The target was a DUF1488 family protein from Rhodospirillales, or possibly one domain of it: MPHQKVTAVLLRFLGEAGIYFPDRDAIRFTALSGGDALDCFVTRSALEVIGCSQSDRPAALIARFQQNRALIELAATVKYQRSPAGSVIALEAGDLQDLSQDLTRRLTPSRPGKTFDMEG

The starting binder was a minibinder of 93 residues: GIPGLMRRIEKLLEKLEDADPEEARRLFPEIDELKEQLAAALDAARRRLAALEAAAGDPNSPDIRRFRQFVRDSVIREYIFELILKEQKKHFQ

Predicted structure:
Amino acid sequence: MPHQKVTAVLLRFLGEAGIYFPDRDAIRFTALSGGDALDCFVTRSALEVIGCSQSDRPAALIARFQQNRALIELAATVKYQRSPAGSVIALEAGDLQDLSQDLTRRLTPSRPGKTFDMEG
Amino acid sequence: GIPGLMRRIEKLLEKLEDADPEEARRLFPEIDELKEQLAAALDAARRRLAALEAAAGDPNSPDIRRFRQFVRDSVIREYIFELILKEQKKHFQ
Repeated sequence: MPHQKVTAVLLRFLGEAGIYFPDRDAIRFTALSGGDALDCFVTRSALEVIGCSQSDRPAALIARFQQNRALIELAATVKYQRSPAGSVIALEAGDLQDLSQDLTRRLTPSRPGKTFDMEG
Repeated sequence: GIPGLMRRIEKLLEKLEDADPEEARRLFPEIDELKEQLAAALDAARRRLAALEAAAGDPNSPDIRRFRQFVRDSVIREYIFELILKEQKKHFQ
């Protein structure tokens, strides 16, 4: 008996170099959800959140995408979890802004606590 | 270490994709325990990075930059695991 309600949300990514799509002014990459391919796009404006300039050439956008692939893939995963079932995930600046704030908090060392005070 | 813990969590999350409710109930505590171990290891790694940055003459040396990137990527992966686990727990309950 198939149970399509237990859809895995652990996206897998091919890890290939992104492709610049002039019509969207974005980098395209591919995610897999249980073997089904999803087209993902991250726009120039989204990449500007993580340091691209509005005048960067496509090669510079691809390089920035590759340098920050983990964060961009996290953003795609979050957006997929909130989206209806579909074949396209389009990442905008807001998608990266929210996660960058969360990531900054998560990178800060924890406040002192009982598990940290294990002195011999 | 951290890579080993992440690989183990990933394998268990993959098992959840096809799990029935009884198997999921057995997997959730196991994944939760590994997640706690990963969180502790990452906290130690963040503290070590902060200490290295404070003691370094150049906090952007290649070794420090490499370790900083490793910590950042590992925290991002922990965040992904957290999101997936939360959604799976909601689905089964």

The site combined a helical surface with neighboring loops. The target's helices presented the hydrophobic residues A70, L71, L74, L99, L103 and L107, with charged D102 and R106 alongside. The binder laid its third helix across this surface, making contact through R72, V75, I76, Y79, I80 and E82. From its second helix, D43 and R46 reached the stretch from target R106 to S110, while binder I84 and H91 met a loop near the target's N-terminus.

All structures and outcomes described here were computed, and none was confirmed by experiment. Each mutant was built from, and compared with, the best design up to that point, called the incumbent.

The first mutant carried L83->V in the binder's third helix, and predicted binding was improved. The leucine had only grazed target L74, V78 and Q81, whereas the valine settled against V78. A shorter, branched side chain may simply have suited the space beside this hydrophobic residue better. V83 was carried forward in the new incumbent.

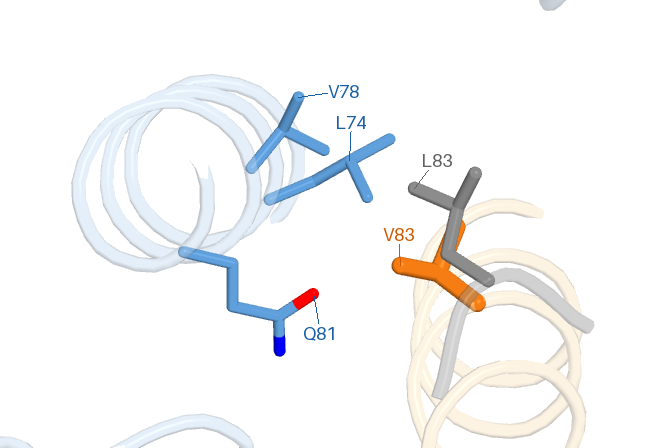
L83->V is shown with target L74, V78 and Q81, with the old side chain in gray, the new one in orange and the target's residues in blue. These views use one predicted model apiece and draw its polar contacts as dashes; a bond that most other predictions lack is treated as absent in the text.

One helical turn away, the replacement Y79->W was expected to enhance affinity. The tyrosine had lain against target L74, L99, D102 and R106 and formed a hydrogen bond with D102. Tryptophan gave up that bond but kept all those neighbors and also reached L103. Among the changes elsewhere, binder R77 gained a salt bridge with target E73. The larger indole ring probably covered the leucine-rich patch more fully, which would have repaid the lost polar bond. W79 joined V83 in the incumbent.

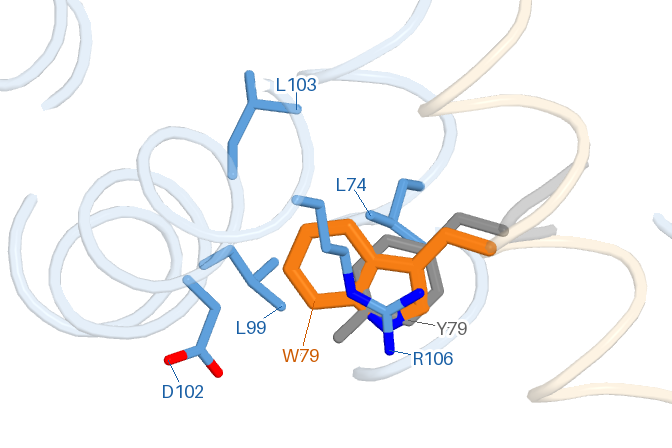
Y79->W is shown with target L74, L99, D102, L103 and R106.

With E87->Y, farther along the third helix, predicted binding was essentially unchanged. The glutamate had made only glancing contact with target V6 and Q81, and the tyrosine rested against V9 in the N-terminal loop. An added contact at the rim of an interface may bury too little surface to matter. The incumbent kept E87.

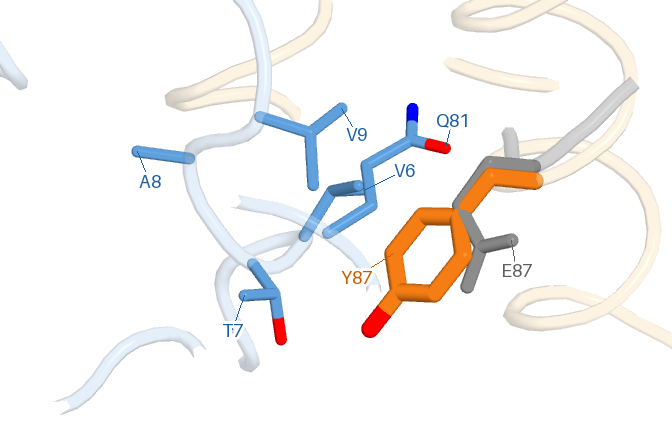
E87->Y is shown with target V6, T7, A8, V9 and Q81.

The mutant W79->Q underperformed in silico by a wide margin. Glutamine still touched target L74 and R106 and formed a hydrogen bond with D102, as tyrosine had, but it lost L99 and L103. The bridge between binder R77 and target E73 also disappeared. New contacts from binder E17 to target V9 and from binder V75 to target L103 did not compensate. A bond to D102 seemed a poor substitute for a broad ring over the leucines, and W79 stayed.

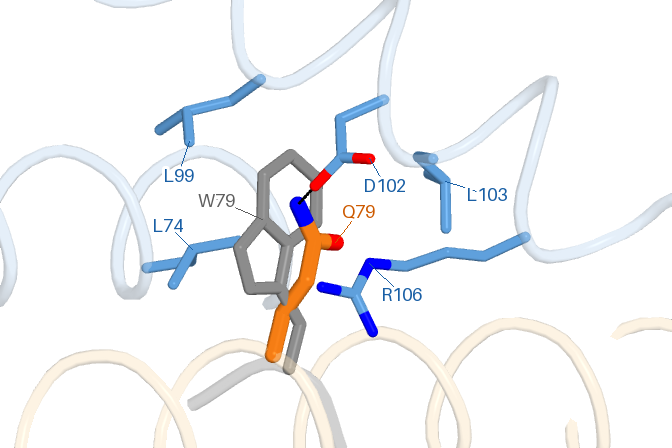
W79->Q is shown with target L74, L99, D102, L103 and R106.

Threonine at the same position, W79->T, left predicted binding much weaker. This short side chain reached only target R106, which it touched and hydrogen bonded, and no longer met L74, L99, D102 or L103. The binder's first helix gained contacts with target V9 and L10, while the R77 salt bridge and the bond from binder D43 to the target S110 backbone were lost. As with glutamine, leaving the hydrophobic patch uncovered was the likely cause. The replacement was discarded.

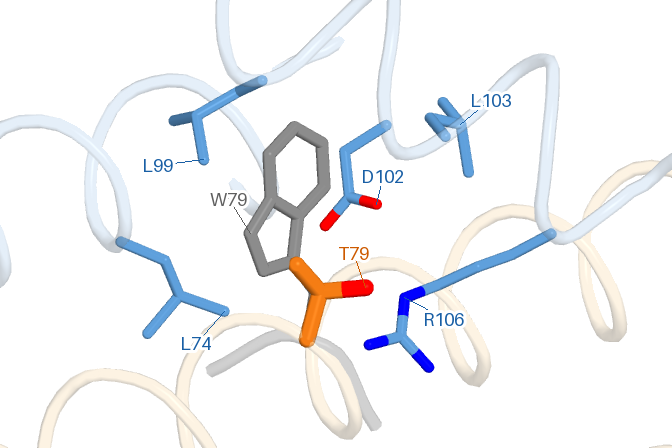
W79->T is shown with target L74, L99, D102, L103 and R106.

R72->F, earlier in the third helix, was expected to reduce affinity sharply. In the incumbent, the arginine lay along target L103 and L107 and formed a hydrogen bond with N68. Phenylalanine preserved the leucine contacts but could not make the bond, and new contacts from binder E17 and I84 to target V9 did not rescue it. Arginine offers a flexible hydrocarbon stem with a polar tip, and this spot appeared to use both. The incumbent retained R72.

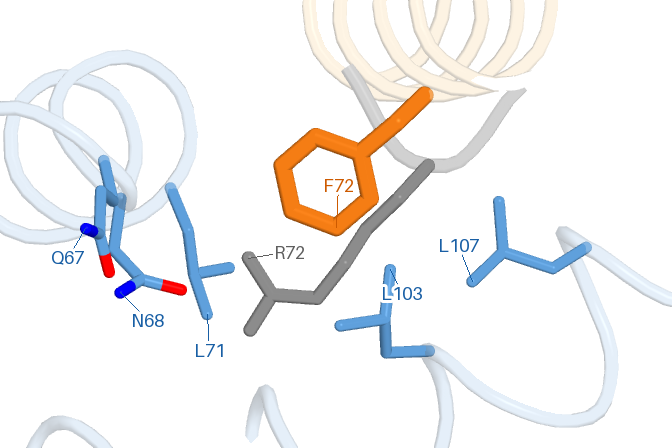
R72->F is shown with target Q67, N68, L71, L103 and L107.

In the second helix, R47->L made no appreciable difference to predicted binding. The arginine had just brushed target P109 and S110, and the leucine made firmer contact with P109. At the same time, binder D43 lost its hydrogen bonds to S110. The gain and loss may have offset each other, or neither may have counted for much on this loop. The mutant was not adopted.

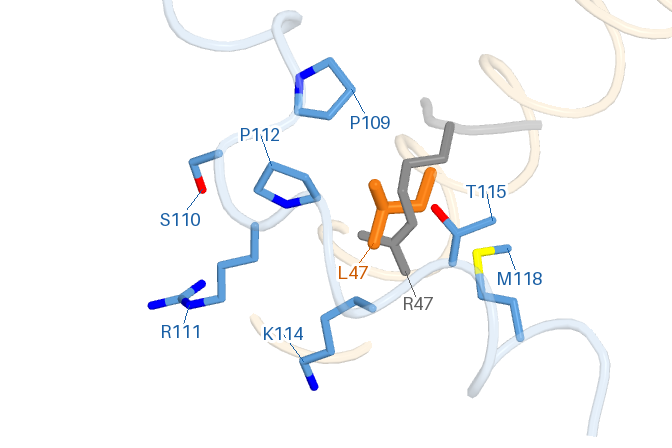
R47->L is shown with target P109, S110, R111, P112, K114, T115 and M118.

The next mutant combined E17->L, D43->L and W79->Y, one in each helix, and predicted binding was greatly reduced. Position 17 traded a hydrogen bond with the target L10 backbone for a nonpolar contact with V9. L43 could not reproduce the aspartate's bonds to target S110 and had no stable contact with the target. Y79 recovered the bond to target D102 but gave up L103. Each replacement removed something, so this mutant could not show how the cost was divided among them. The incumbent stood.

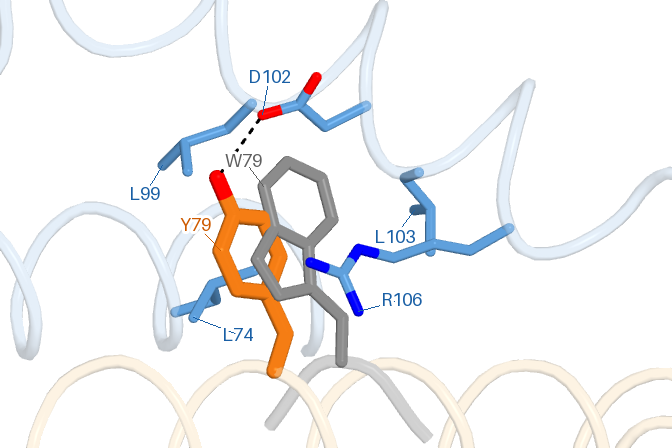
W79->Y, one replacement in this mutant, is shown with target L74, L99, D102, L103 and R106.

R72->S, V75->L and W79->E were introduced together in the third helix, and predicted binding was far weaker. S72 lost target N68 and L103, and L75 lost R106, leaving both in contact with L107 alone. E79 touched target L74 and formed a salt bridge with R106, but it lost L99 and L103 and placed its negative charge near that of D102. Binder D43 and R77 also lost their polar links to the target. Thinner hydrophobic coverage and charge repulsion were both plausible causes, though no single replacement could be blamed. None was kept.

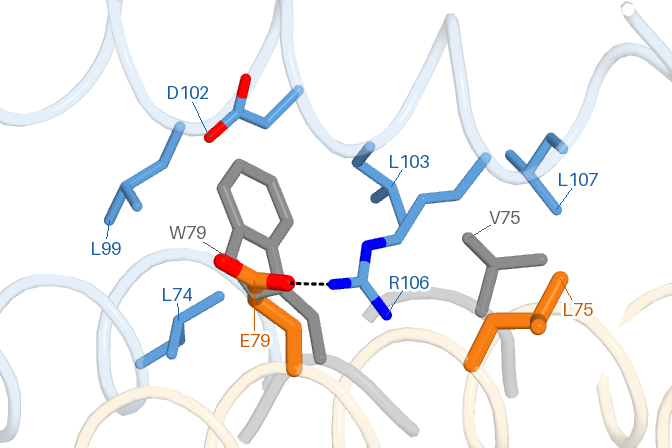
W79->E and V75->L are shown with target L74, L99, D102, L103, R106 and L107.

E17->N, in the first helix, performed about as well as the incumbent in silico. The glutamate's hydrogen bond to the target L10 backbone gave way to a contact between asparagine and V9. Elsewhere, binder E10 came to touch target L10, and binder D43 lost its bond to the S110 backbone. This edge of the interface seemed able to exchange one modest contact for another at little cost. E17 remained.

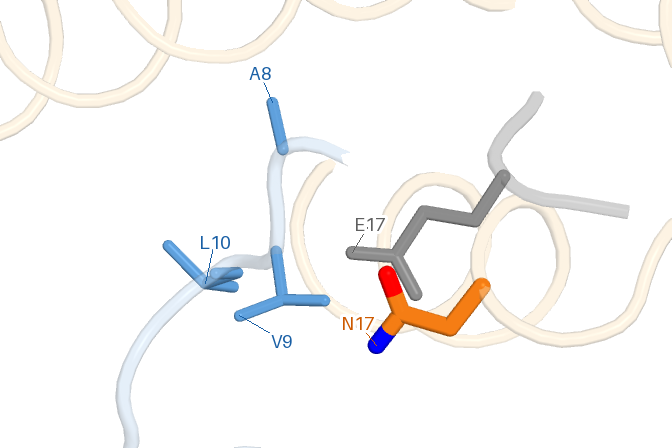
E17->N is shown with target A8, V9 and L10.

A mutant with K15->R and L16->A in the first helix and D43->E in the second showed stronger predicted binding. Positions 15 and 16 had no persistent contact with the target before or after. E43 kept the hydrogen bonds to the side chain and backbone of target S110 and also lay against P109 and S110, as might be expected of a side chain one methylene longer. Binder E17 and R47 gained bonds to the backbones of target V9 and R111, respectively. The most visible change among the replaced residues was at position 43, but indirect effects from the first helix could not be excluded, so the credit belonged to the set. All three entered the incumbent.

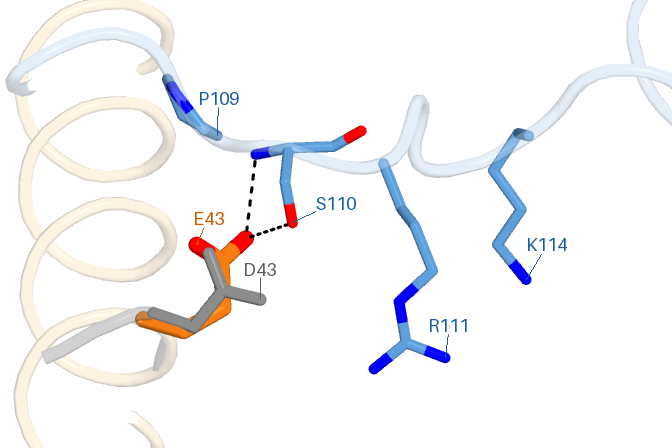
D43->E is shown with target P109, S110, R111 and K114.

Predicted binding held about level with R46->L in the second helix. The arginine had formed a hydrogen bond with the target R106 backbone and touched L107 and P109, whereas the leucine kept only L107. Binder R47 also lost its bond to the target R111 backbone. The contacts did not explain why these losses cost so little, although polar bonds exposed to water often contribute only weakly. The incumbent kept R46.

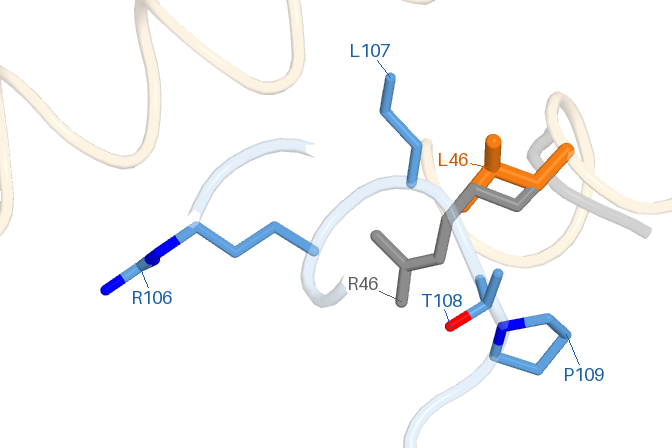
R46->L is shown with target R106, L107, T108 and P109.

Back in the third helix, R72->D reduced predicted binding. The short aspartate touched target L107 but neither reached L103 nor bonded to N68. Binder R46 also lost target L107, and binder R47 lost its bond to target R111. Aspartate and phenylalanine both lacked the N68 bond, which supported a role for arginine's long polar reach. The contacts did not reveal why phenylalanine, tested in an earlier incumbent, had cost more. R72 stayed.

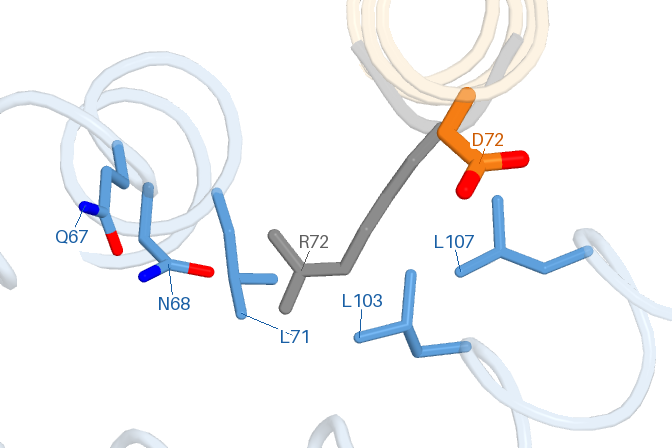
R72->D is shown with target Q67, N68, L71, L103 and L107.

R77->Y, in the same helix, was expected to leave affinity about the same. Both side chains rested against target A70, and the arginine's salt bridge with E73 became a hydrogen bond from the tyrosine. A neutral donor thus appeared to serve as well as a positive charge. This also suggested that the bridge, which had come and gone with replacements at position 79, was not the main reason for their effects. R77 was retained.

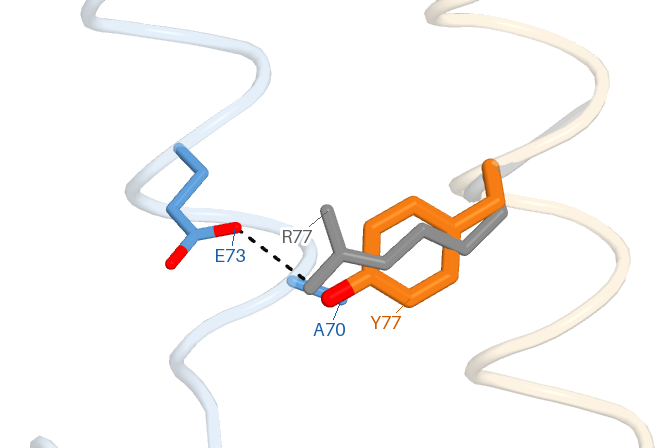
R77->Y is shown with target A70 and E73.

The mutant V75->S underperformed the incumbent in silico. Valine had fitted against target R106 and L107 from the third helix, while serine kept only a faint contact with L107. A small polar side chain probably could not replace the nonpolar surface that valine offered to the leucine and the arginine's stem. V75 was kept.

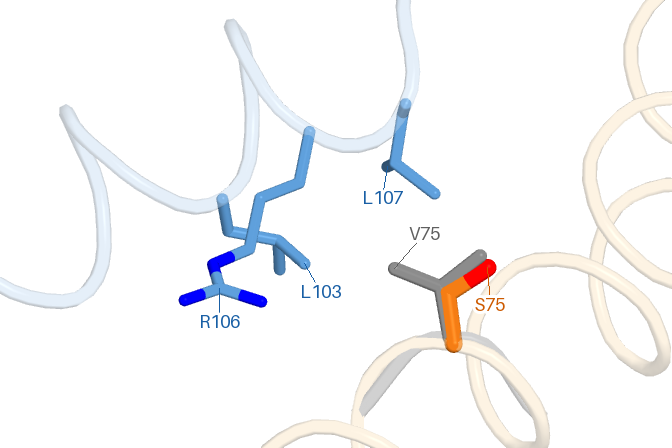
V75->S is shown with target L103, R106 and L107.

For E14->L in the first helix, predicted binding was practically unchanged. The glutamate already touched target L10, and the leucine kept that contact and added R12. As at position 87, a more hydrophobic residue beside the target's N-terminal loop brought no evident benefit, perhaps because it remained partly exposed. The incumbent kept E14.

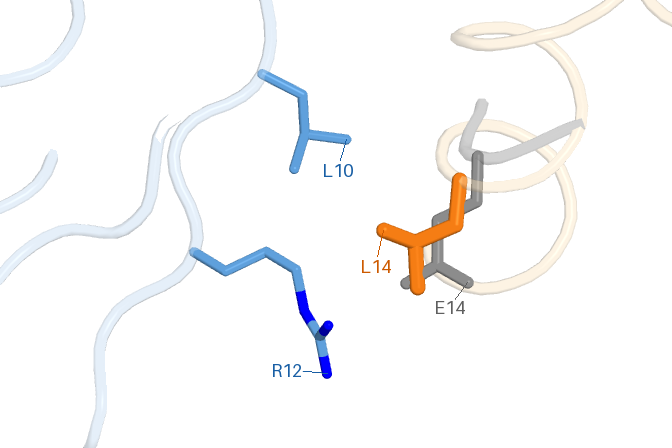
E14->L is shown with target L10 and R12.

W79->Y, this time on its own, gave weaker predicted binding. Tyrosine again touched target L74, L99, D102 and R106 and bonded to D102, but missed L103. Binder E17 lost contacts with the target's N-terminal loop, while binder E10 and I84 gained contacts with the target. The result mirrored the earlier gain from Y79->W. The drop was smaller than those seen with glutamine or threonine, consistent with a ring preserving much of the hydrophobic coverage. W79 stayed.

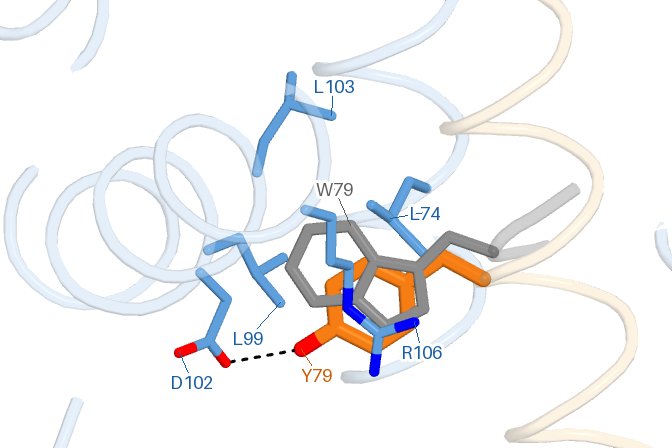
W79->Y is shown with target L74, L99, D102, L103 and R106.

The best design overall therefore carried K15->R, L16->A, D43->E, Y79->W and L83->V. Its modelled interface was a confident one, and its predicted binding was much stronger than that of the starting binder.

Its sequence was: GIPGLMRRIEKLLERAEDADPEEARRLFPEIDELKEQLAAALEAARRRLAALEAAAGDPNSPDIRRFRQFVRDSVIREWIFEVILKEQKKHFQ

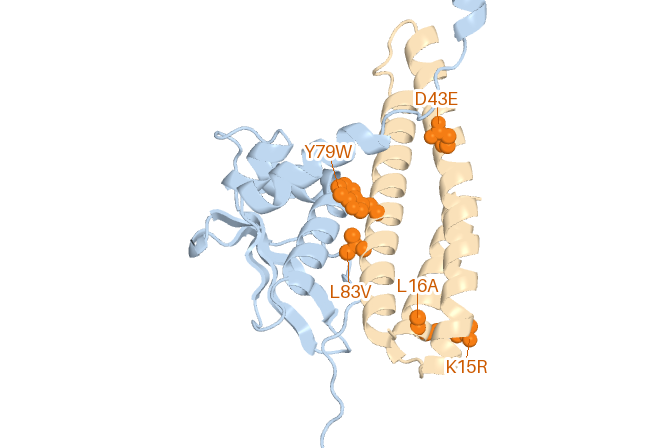
The whole final complex is shown with the target in pale blue, the binder in pale orange and the side chains that differ from the start as orange spheres.

For this target, the predictions favored a binder whose third helix covered the leucine-rich helical surface. Position 79 did best with a large aromatic side chain, tryptophan above tyrosine, spanning target L74, L99, L103 and R106. Position 72 favored arginine, which could lie along target L103 and L107 while bonding to N68. Valine suited position 75, against target R106 and L107, and position 83, against target V78. Binder I76, I80 and E82 completed this face, the last through a salt bridge with target R106, but they were never varied.

Around that core, the best design had glutamate at position 43 bonding to target S110, although its benefit was seen only together with R15 and A16. Binder positions 14, 17, 46, 47, 77 and 87 tolerated the single replacements tried, and added hydrophobic contact with the target's loops did not by itself improve predicted binding. The predictions argued against smaller polar residues at positions 75 and 79, against phenylalanine or aspartate at position 72, and against giving up coverage of the target's leucines in exchange for a bond to D102 or R106.